# Designing a minibinder against a fimbrial protein

A methionine lies on an exposed strand of the target, a fimbrial protein, with a valine beside it and an aspartate-rich loop nearby. A helical minibinder of 69 residues is modelled across this site.

Target: MYMGKKLLLATAMAVIVSGAAFADDQGSGKITFKGIVIDAPCSIAPDSVDKEVDLGEVTTAVINANKKSTPVPVDINLENCQLDDPADETDTPITKVDVTFTSAATDAADTSLMSNTYASGAQNVGVRLLDNAESAITLGEANEVELLAGSTTQTLHFKAVMEVPTGKTATAGQVEATANYVLMYK

Starting binder: QSVKERALEGFALAEELYAQVLEYKDPQELKLLKYMYDESRKAKSWKRKLRNIQHLVRVAQEWLAEQAQ

Modelled complex:
Amino acid sequence: MYMGKKLLLATAMAVIVSGAAFADDQGSGKITFKGIVIDAPCSIAPDSVDKEVDLGEVTTAVINANKKSTPVPVDINLENCQLDDPADETDTPITKVDVTFTSAATDAADTSLMSNTYASGAQNVGVRLLDNAESAITLGEANEVELLAGSTTQTLHFKAVMEVPTGKTATAGQVEATANYVLMYK
Amino acid sequence: QSVKERALEGFALAEELYAQVLEYKDPQELKLLKYMYDESRKAKSWKRKLRNIQHLVRVAQEWLAEQAQ
């Protein structure tokens, strides 16, 4: 048998390699699925677990004159609620939820004003959380919200503004702030 | 194990976790944990006490895990 055996081996190797292309494979990856099963009257809707809120745009002229931007809704959606939990005879139905916001980055003079953490972003602009009546929220303190009896869905209404710290002047740039929240039903 | 016994273990663990958070966390989170603890104690039934204290423990453990990174 002659060189044709070597050519057939080379052709067979090319055929095997052509099945996997020159990339060794046709691609592979990992998909990770995460979630939690909780013992709570409601679940937090997926869009509220890691919520992003667009505060929009405000000009430096406007925010420096008014010190605050126009309030933007911050809604926490609850779903699959069962507020009439059949607990033991000493329990009453769930009618309220306390929402407590915290943030690791706050203004040095005002610990309820979240700092702008965007690198090279707007200077002297923070973010403040408000209740639905537009009153300022104290970070670390509970904010009580009435729940709708018999509803399997609830919306917790808050608002946020960009705000210039007292005695400061804001510069133009990006604004980013982060708060965590914890719910306590009662 | 009874619901009451589980709740009491939860309260003991919460006190231990509070001491750990005290070393590494700011006043906002300490205030929140104290609030959650007090509300869990106020709940009338042991089932509600257990639910609330387990929530506290999960929150505190998550914060401590974030601090360790």

Every structure and binding effect here is predicted by computation, not measured. Each round alters the parent sequence, meaning the best design so far. Residues belong to the binder unless marked as the target's.

## The central strands and the acidic loop

Round 1 puts isoleucine in place of Leu32, aspartate in place of Ser45, leucine in place of Arg48 and lysine in place of Arg58. Leu32 rests on target Thr100 and Val182, and Arg58 on target Ile36. Ser45 hydrogen-bonds to target Asp91, and Arg48 forms a salt bridge with it. Will this variant bind worse?

Prediction: Yes, far worse, with no reliable placement on the target. Removing a positive charge and adding a negative one probably suits the acidic loop poorly.

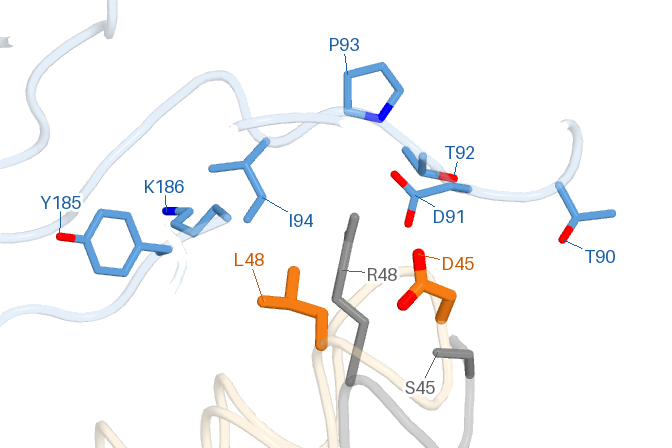
Leucine in place of Arg48 and aspartate in place of Ser45 near target Asp91, with old side chains gray, new ones orange and target residues blue. Each close-up shows one of several predicted models, with close polar atoms joined by dashes; a bond that most other predictions lack is treated as absent in the text.

Round 2 tries tryptophan in place of Leu32, isoleucine in place of both Tyr35 and Arg48, and threonine in place of Met36. Tyr35 hydrogen-bonds to target Asp98, and Met36 covers target Val182 and Met184. Is the target held more firmly?

Prediction: No, much less firmly, and the model cannot settle on a complex. Isoleucine offers neither the hydrogen bond nor the salt bridge, though no single substitution can be blamed.

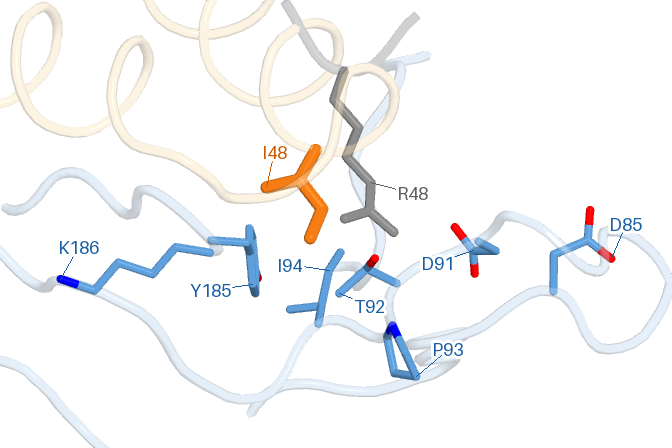
Isoleucine in place of Arg48 near target Asp91 and Ile94.

Round 3 has leucine in place of Lys44, which grazes target Thr90 and Asp91, and isoleucine in place of Val59, which touches target Val182. Is this a step backward?

Prediction: No, more like standing still. Leu44 meets target Thr90 and Ile59 keeps the valine contact, suggesting that both positions have some latitude. The parent sequence stays.

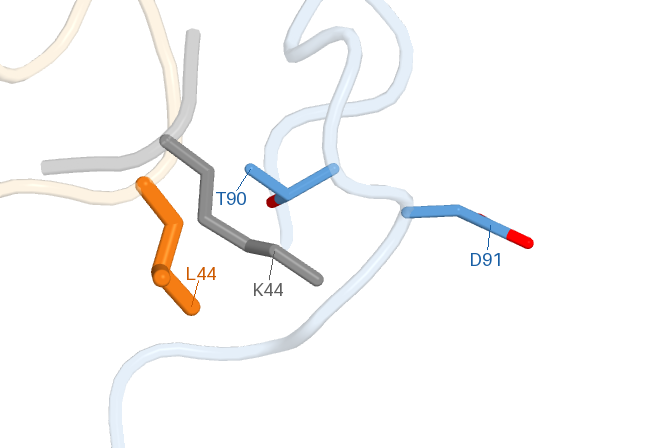
Leucine in place of Lys44 beside target Thr90 and Asp91.

## Helix 2 and its neighbours

Round 4 introduces leucine in place of Gln28, arginine in place of both Leu32 and Lys44, and proline in place of Met36. Gln28 lies against target Thr102, Leu139 and Gly140 and hydrogen-bonds to the backbone of target Ser103 and Thr111. Before ordering it, should we expect harm to binding?

Prediction: Yes, binding suffers badly, and no dependable pose emerges. Proline may disrupt helix 2, while Arg32 brings charge to a largely nonpolar patch.

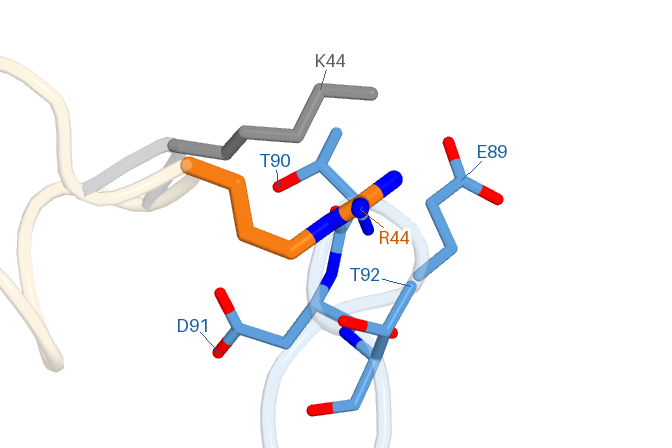
Arginine in place of Lys44 near target Thr90 and Asp91, with the variant laid onto the earlier design's pose.

Round 5 uses lysine in place of Gln28, glycine in place of Leu32, methionine in place of Arg48 and asparagine in place of Arg58. The old residues span the site, from target Thr102 to Asp91 and Ile36. Is recognition compromised?

Prediction: Yes, severely, leaving the binder's position uncertain. Glycine has no side chain to cover target Val182 and methionine no charge for target Asp91, and either could contribute.

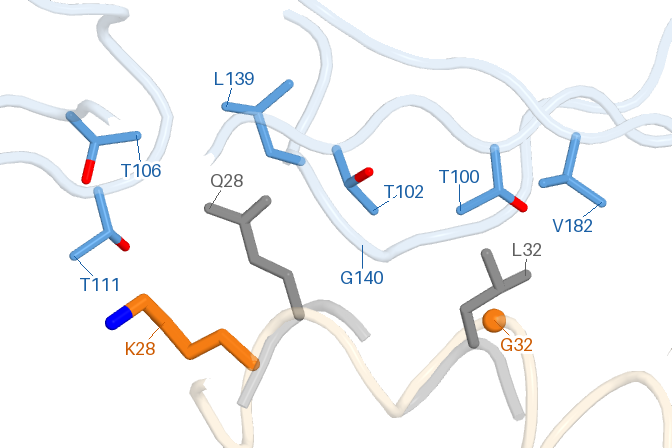
Lysine in place of Gln28 and glycine in place of Leu32 near target Thr102 and Val182, laid onto the earlier design's pose.

Round 6 puts serine in place of Asp26, glutamate in place of Met36 and alanine in place of Val59. Asp26 has no lasting target contact, while the other two flank target Val182. Does the variant bind worse?

Prediction: Yes, far worse, without a convincing complex. A carboxylate and a smaller side chain probably make poor cover for this hydrophobic surface.

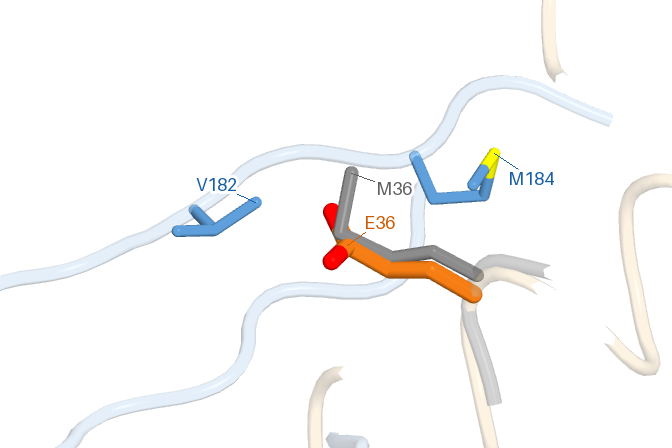
Glutamate in place of Met36 beside target Val182 and Met184.

Round 7 tries methionine in place of Leu32, lysine in place of Met36, arginine in place of Lys44 and threonine in place of Ser45. The first pair share target Val182, and the second sit by target Asp91. Might the grip be firmer?

Prediction: No, much weaker. Met32 keeps leucine's contacts. Lys36 reaches target Met184 and the backbone of Leu183 but leaves Val182, and Thr45 loses the hydrogen bond to target Asp91. Those losses may outweigh the new contacts.

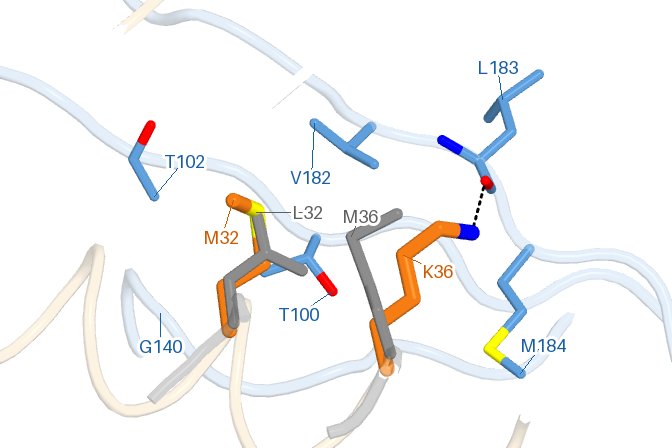
Methionine in place of Leu32 and lysine in place of Met36 near target Thr100, Val182 and Met184.

## The loops around the rim

Round 8 has isoleucine in place of Lys31, glutamine in place of Ser45 and tyrosine in place of Arg51. Lys31 forms a salt bridge with target Glu141, Ser45 bonds to target Asp91, and Arg51 leans on target Asp39 and Pro41. Would this set the binder back?

Prediction: Yes, binding worsens greatly, and no trustworthy pose is found. Losing positive charge beside acidic residues is a plausible cause.

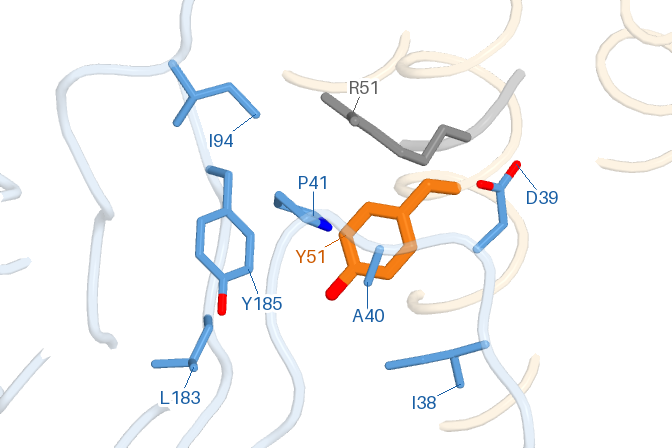
Tyrosine in place of Arg51 near target Asp39 and Pro41.

Round 9 introduces isoleucine in place of Gln28, with its bonds to the target's backbone, and tyrosine in place of the loosely engaged Lys44. Would ordering this pair cost us binding?

Prediction: No, it is essentially neutral, and the parent sequence stays. Ile28 touches target Thr102 and Leu139, and Tyr44 touches target Thr90. Glutamine's hydrogen bonds appear dispensable in this combination.

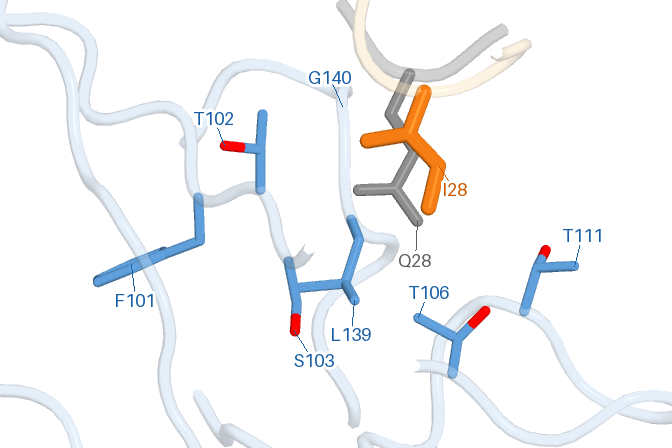
Isoleucine in place of Gln28 beside target Thr102 and Leu139.

Round 10 uses tyrosine in place of Lys31, lysine in place of Arg48 and serine in place of Arg51. The old residues meet target Glu141, Asp91 and Asp39 respectively. Does recognition suffer?

Prediction: Yes, heavily. Tyr31 touches target Glu141 without a salt bridge. Lys48 keeps its bridge but leaves target Ile94, and Ser51 bonds to the backbone of target Asp39 but leaves Pro41. The arginines may supply packing as well as charge.

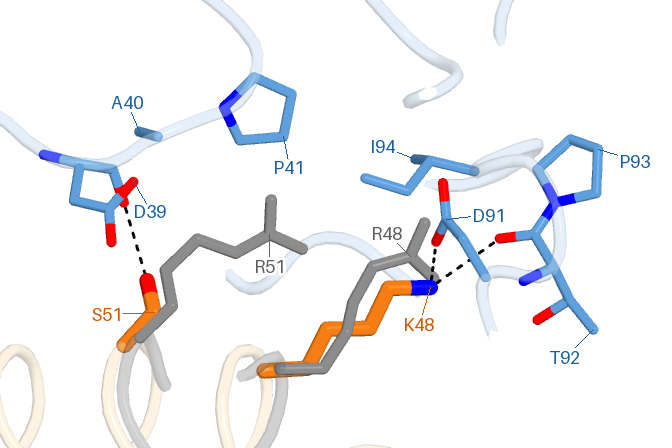
Lysine in place of Arg48 and serine in place of Arg51 near target Asp91, Ile94 and Asp39.

Round 11 puts methionine in place of Gln28, glutamate in place of Lys44 and arginine in place of Lys47. Gln28 bonds to the target's backbone, Lys44 skims the acidic loop, and Lys47 has no stable partner. Will it bind worse?

Prediction: No, better, and this becomes the parent sequence. Met28 lies on target Thr102, Leu139 and Gly140, while Glu44 only brushes the loop. Arg47 forms salt bridges with target Asp39 and Asp85, a possible source of the gain.

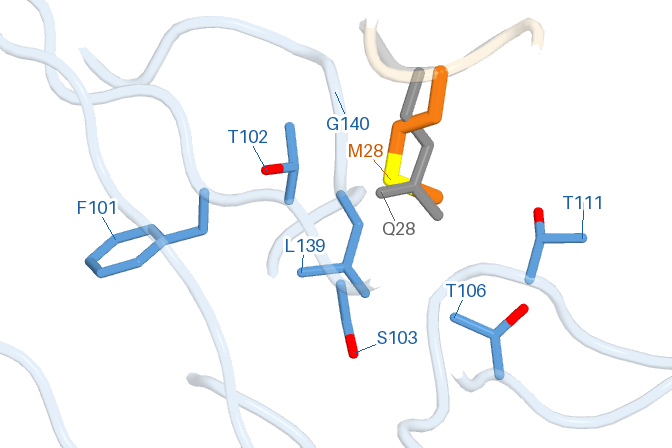
Methionine in place of Gln28 near target Thr102, Leu139 and Gly140.

## The face of helix 2

Round 12 tries isoleucine in place of Glu29, which grazes target Thr102, and histidine in place of Tyr35, which contacts target Asp98, Ala142 and Met184. Is the hold any firmer?

Prediction: Yes, firmer, and both substitutions carry forward. His35 keeps the hydrogen bond to target Asp98 and touches Ala142, while Ile29 has no consistent contact. Shedding a negative charge near an acidic target may help, but the contacts give no clear explanation.

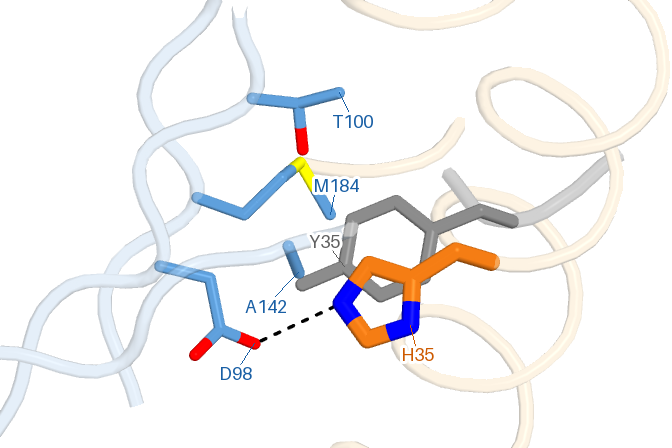
Histidine in place of Tyr35 near target Asp98 and Ala142.

Round 13 has leucine in place of Val21, glutamine in place of Met28 and lysine in place of Glu44. Val21 is off the interface, Met28 touches target Thr102, Ser103 and Leu139, and Glu44 now hydrogen-bonds to target Thr92, close to the like-charged Asp91. Is this a backward step?

Prediction: No, binding stays about level, so the parent sequence is kept. Leu21 makes no contact, Gln28 bonds to the backbone of target Ser103, and Lys44 only skims the loop. Gains and losses may cancel.

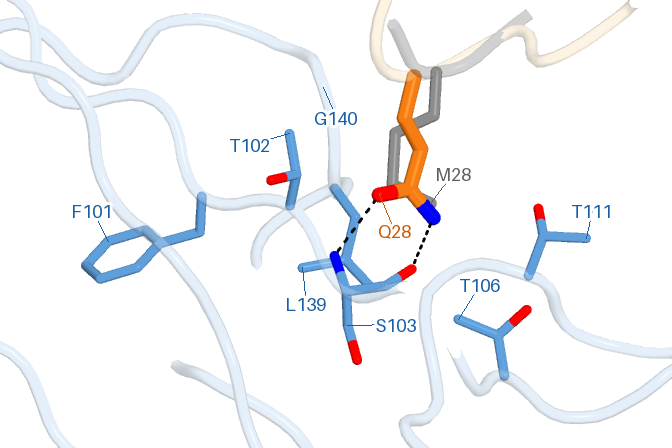
Glutamine in place of Met28 near target Thr102 and Ser103.

Round 14 introduces glutamine in place of Glu39, which sits near the like-charged target Asp98, and valine in place of Ser40, which brushes target Met184. Before it goes on order, does it hurt binding?

Prediction: Yes, binding plainly suffers. Gln39 removes the charge conflict and meets target Met184, while Val40 has no regular contact. These contacts do not explain the decline.

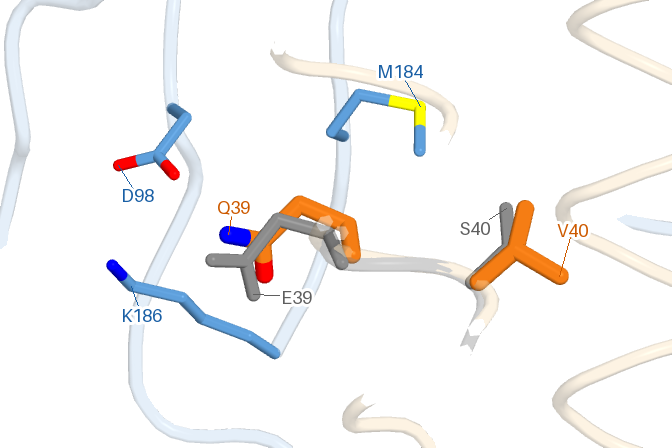
Glutamine in place of Glu39 and valine in place of Ser40 near target Asp98 and Met184.

Round 15 uses glutamine in place of both Met28 and Trp46, isoleucine in place of Glu39 and tyrosine in place of Val59. Met28 rests by target Thr102, Glu39 near Asp98 and Val59 on Val182, while Trp46 has no steady partner. Is recognition compromised?

Prediction: No, it improves, and all four substitutions enter the parent sequence. Gln28 regains its bonds to the target's backbone, Ile39 packs against target Met184, Tyr59 covers target Val182, and Gln46 stays free. Hydrophobic contact replacing charge repulsion may help, though no substitution is tested alone.

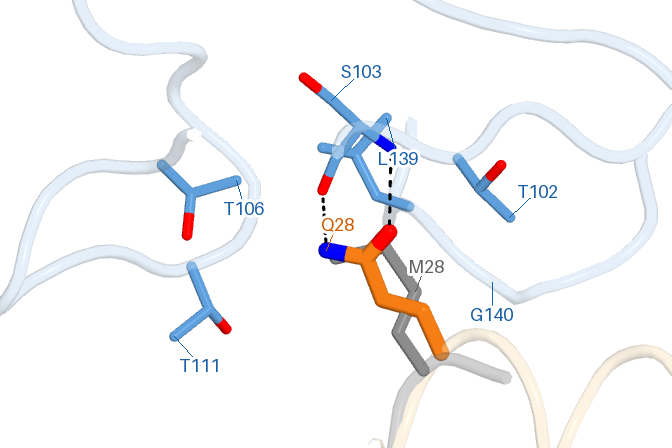
Glutamine in place of Met28 near target Ser103 and Thr111.

## The start of helix 3

Round 16 puts aspartate in place of Ser45, lysine in place of Arg47, leucine in place of Arg48 and glutamate in place of Arg51. Ser45 and Arg48 hold target Asp91, Arg51 lies on target Asp39 and Pro41, and Arg47 now lacks a steady contact. Will binding be worse?

Prediction: Yes, far worse. Lys47 finds no partner, and Leu48 retains only target Ile94. Asp45 and Glu51 sit beside target Asp91 and Asp39, where repulsion is likely.

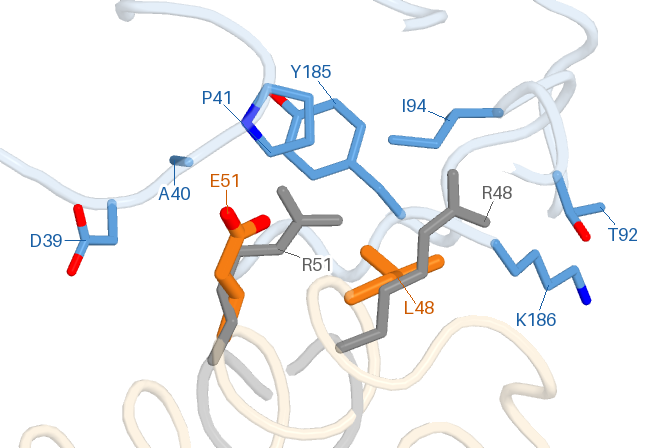
Leucine in place of Arg48 and glutamate in place of Arg51 near target Ile94 and Asp39.

Round 17 tries phenylalanine in place of Ile29, methionine in place of Arg48 and lysine in place of Arg51. Ile29 now touches target Thr102, and the arginines meet target Asp91 and Asp39. Is the target bound more firmly?

Prediction: No, much less firmly. Phe29 loses its contact and Met48 merely grazes target Ile94 and Tyr185. Lys51 gains a salt bridge with target Asp39 but leaves Pro41, apparently too little to offset losing Arg48's bonds.

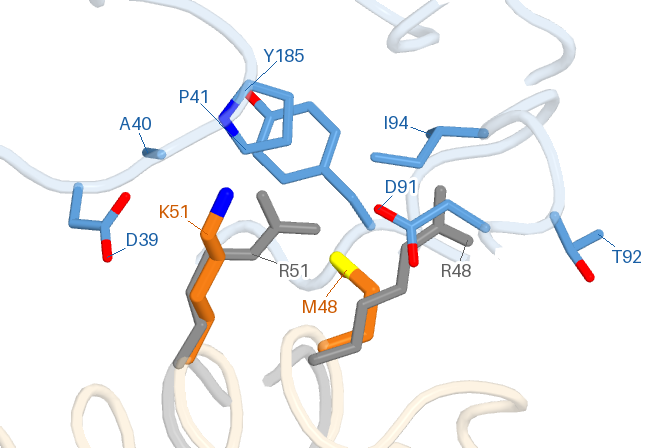
Methionine in place of Arg48 and lysine in place of Arg51 near target Asp91, Ile94 and Asp39.

## What this target wants

The best design comes from round 15, with a confidently modelled interface and far better predicted binding than the start. It carries Ile29, His35, Ile39, Glu44, Gln46, Arg47 and Tyr59, with Gln28 restored.

Final binder: QSVKERALEGFALAEELYAQVLEYKDPQILKLLKHMYDISRKAESQRRKLRNIQHLVRYAQEWLAEQAQ

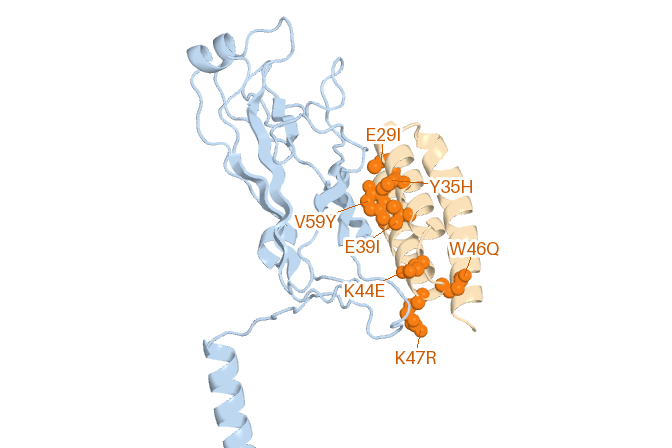
The final complex, with the target pale blue, the binder pale orange and side chains that differ from the start as orange spheres.

The predictions favor hydrophobic cover over target Val182 and Met184, supplied by Leu32, Met36, Ile39 and Tyr59, with Asn52 and His55 alongside. Around it they favor polar partners for the target's acids: Lys31 for Glu141, His35 for Asp98, the small Ser45 and long Arg48 for Asp91, and Arg51 by Asp39 and Pro41. Positions 28 and 44 accept several kinds of side chain, and 59 accepts isoleucine or tyrosine as well as valine.

Every variant altering position 31, 32, 36, 45, 48 or 51 is predicted to bind far worse, although always alongside other substitutions, so individual blame remains uncertain. The predictions favor keeping those residues, and avoiding charge on the hydrophobic patch, proline in helix 2 and acidic side chains at positions 45 and 51.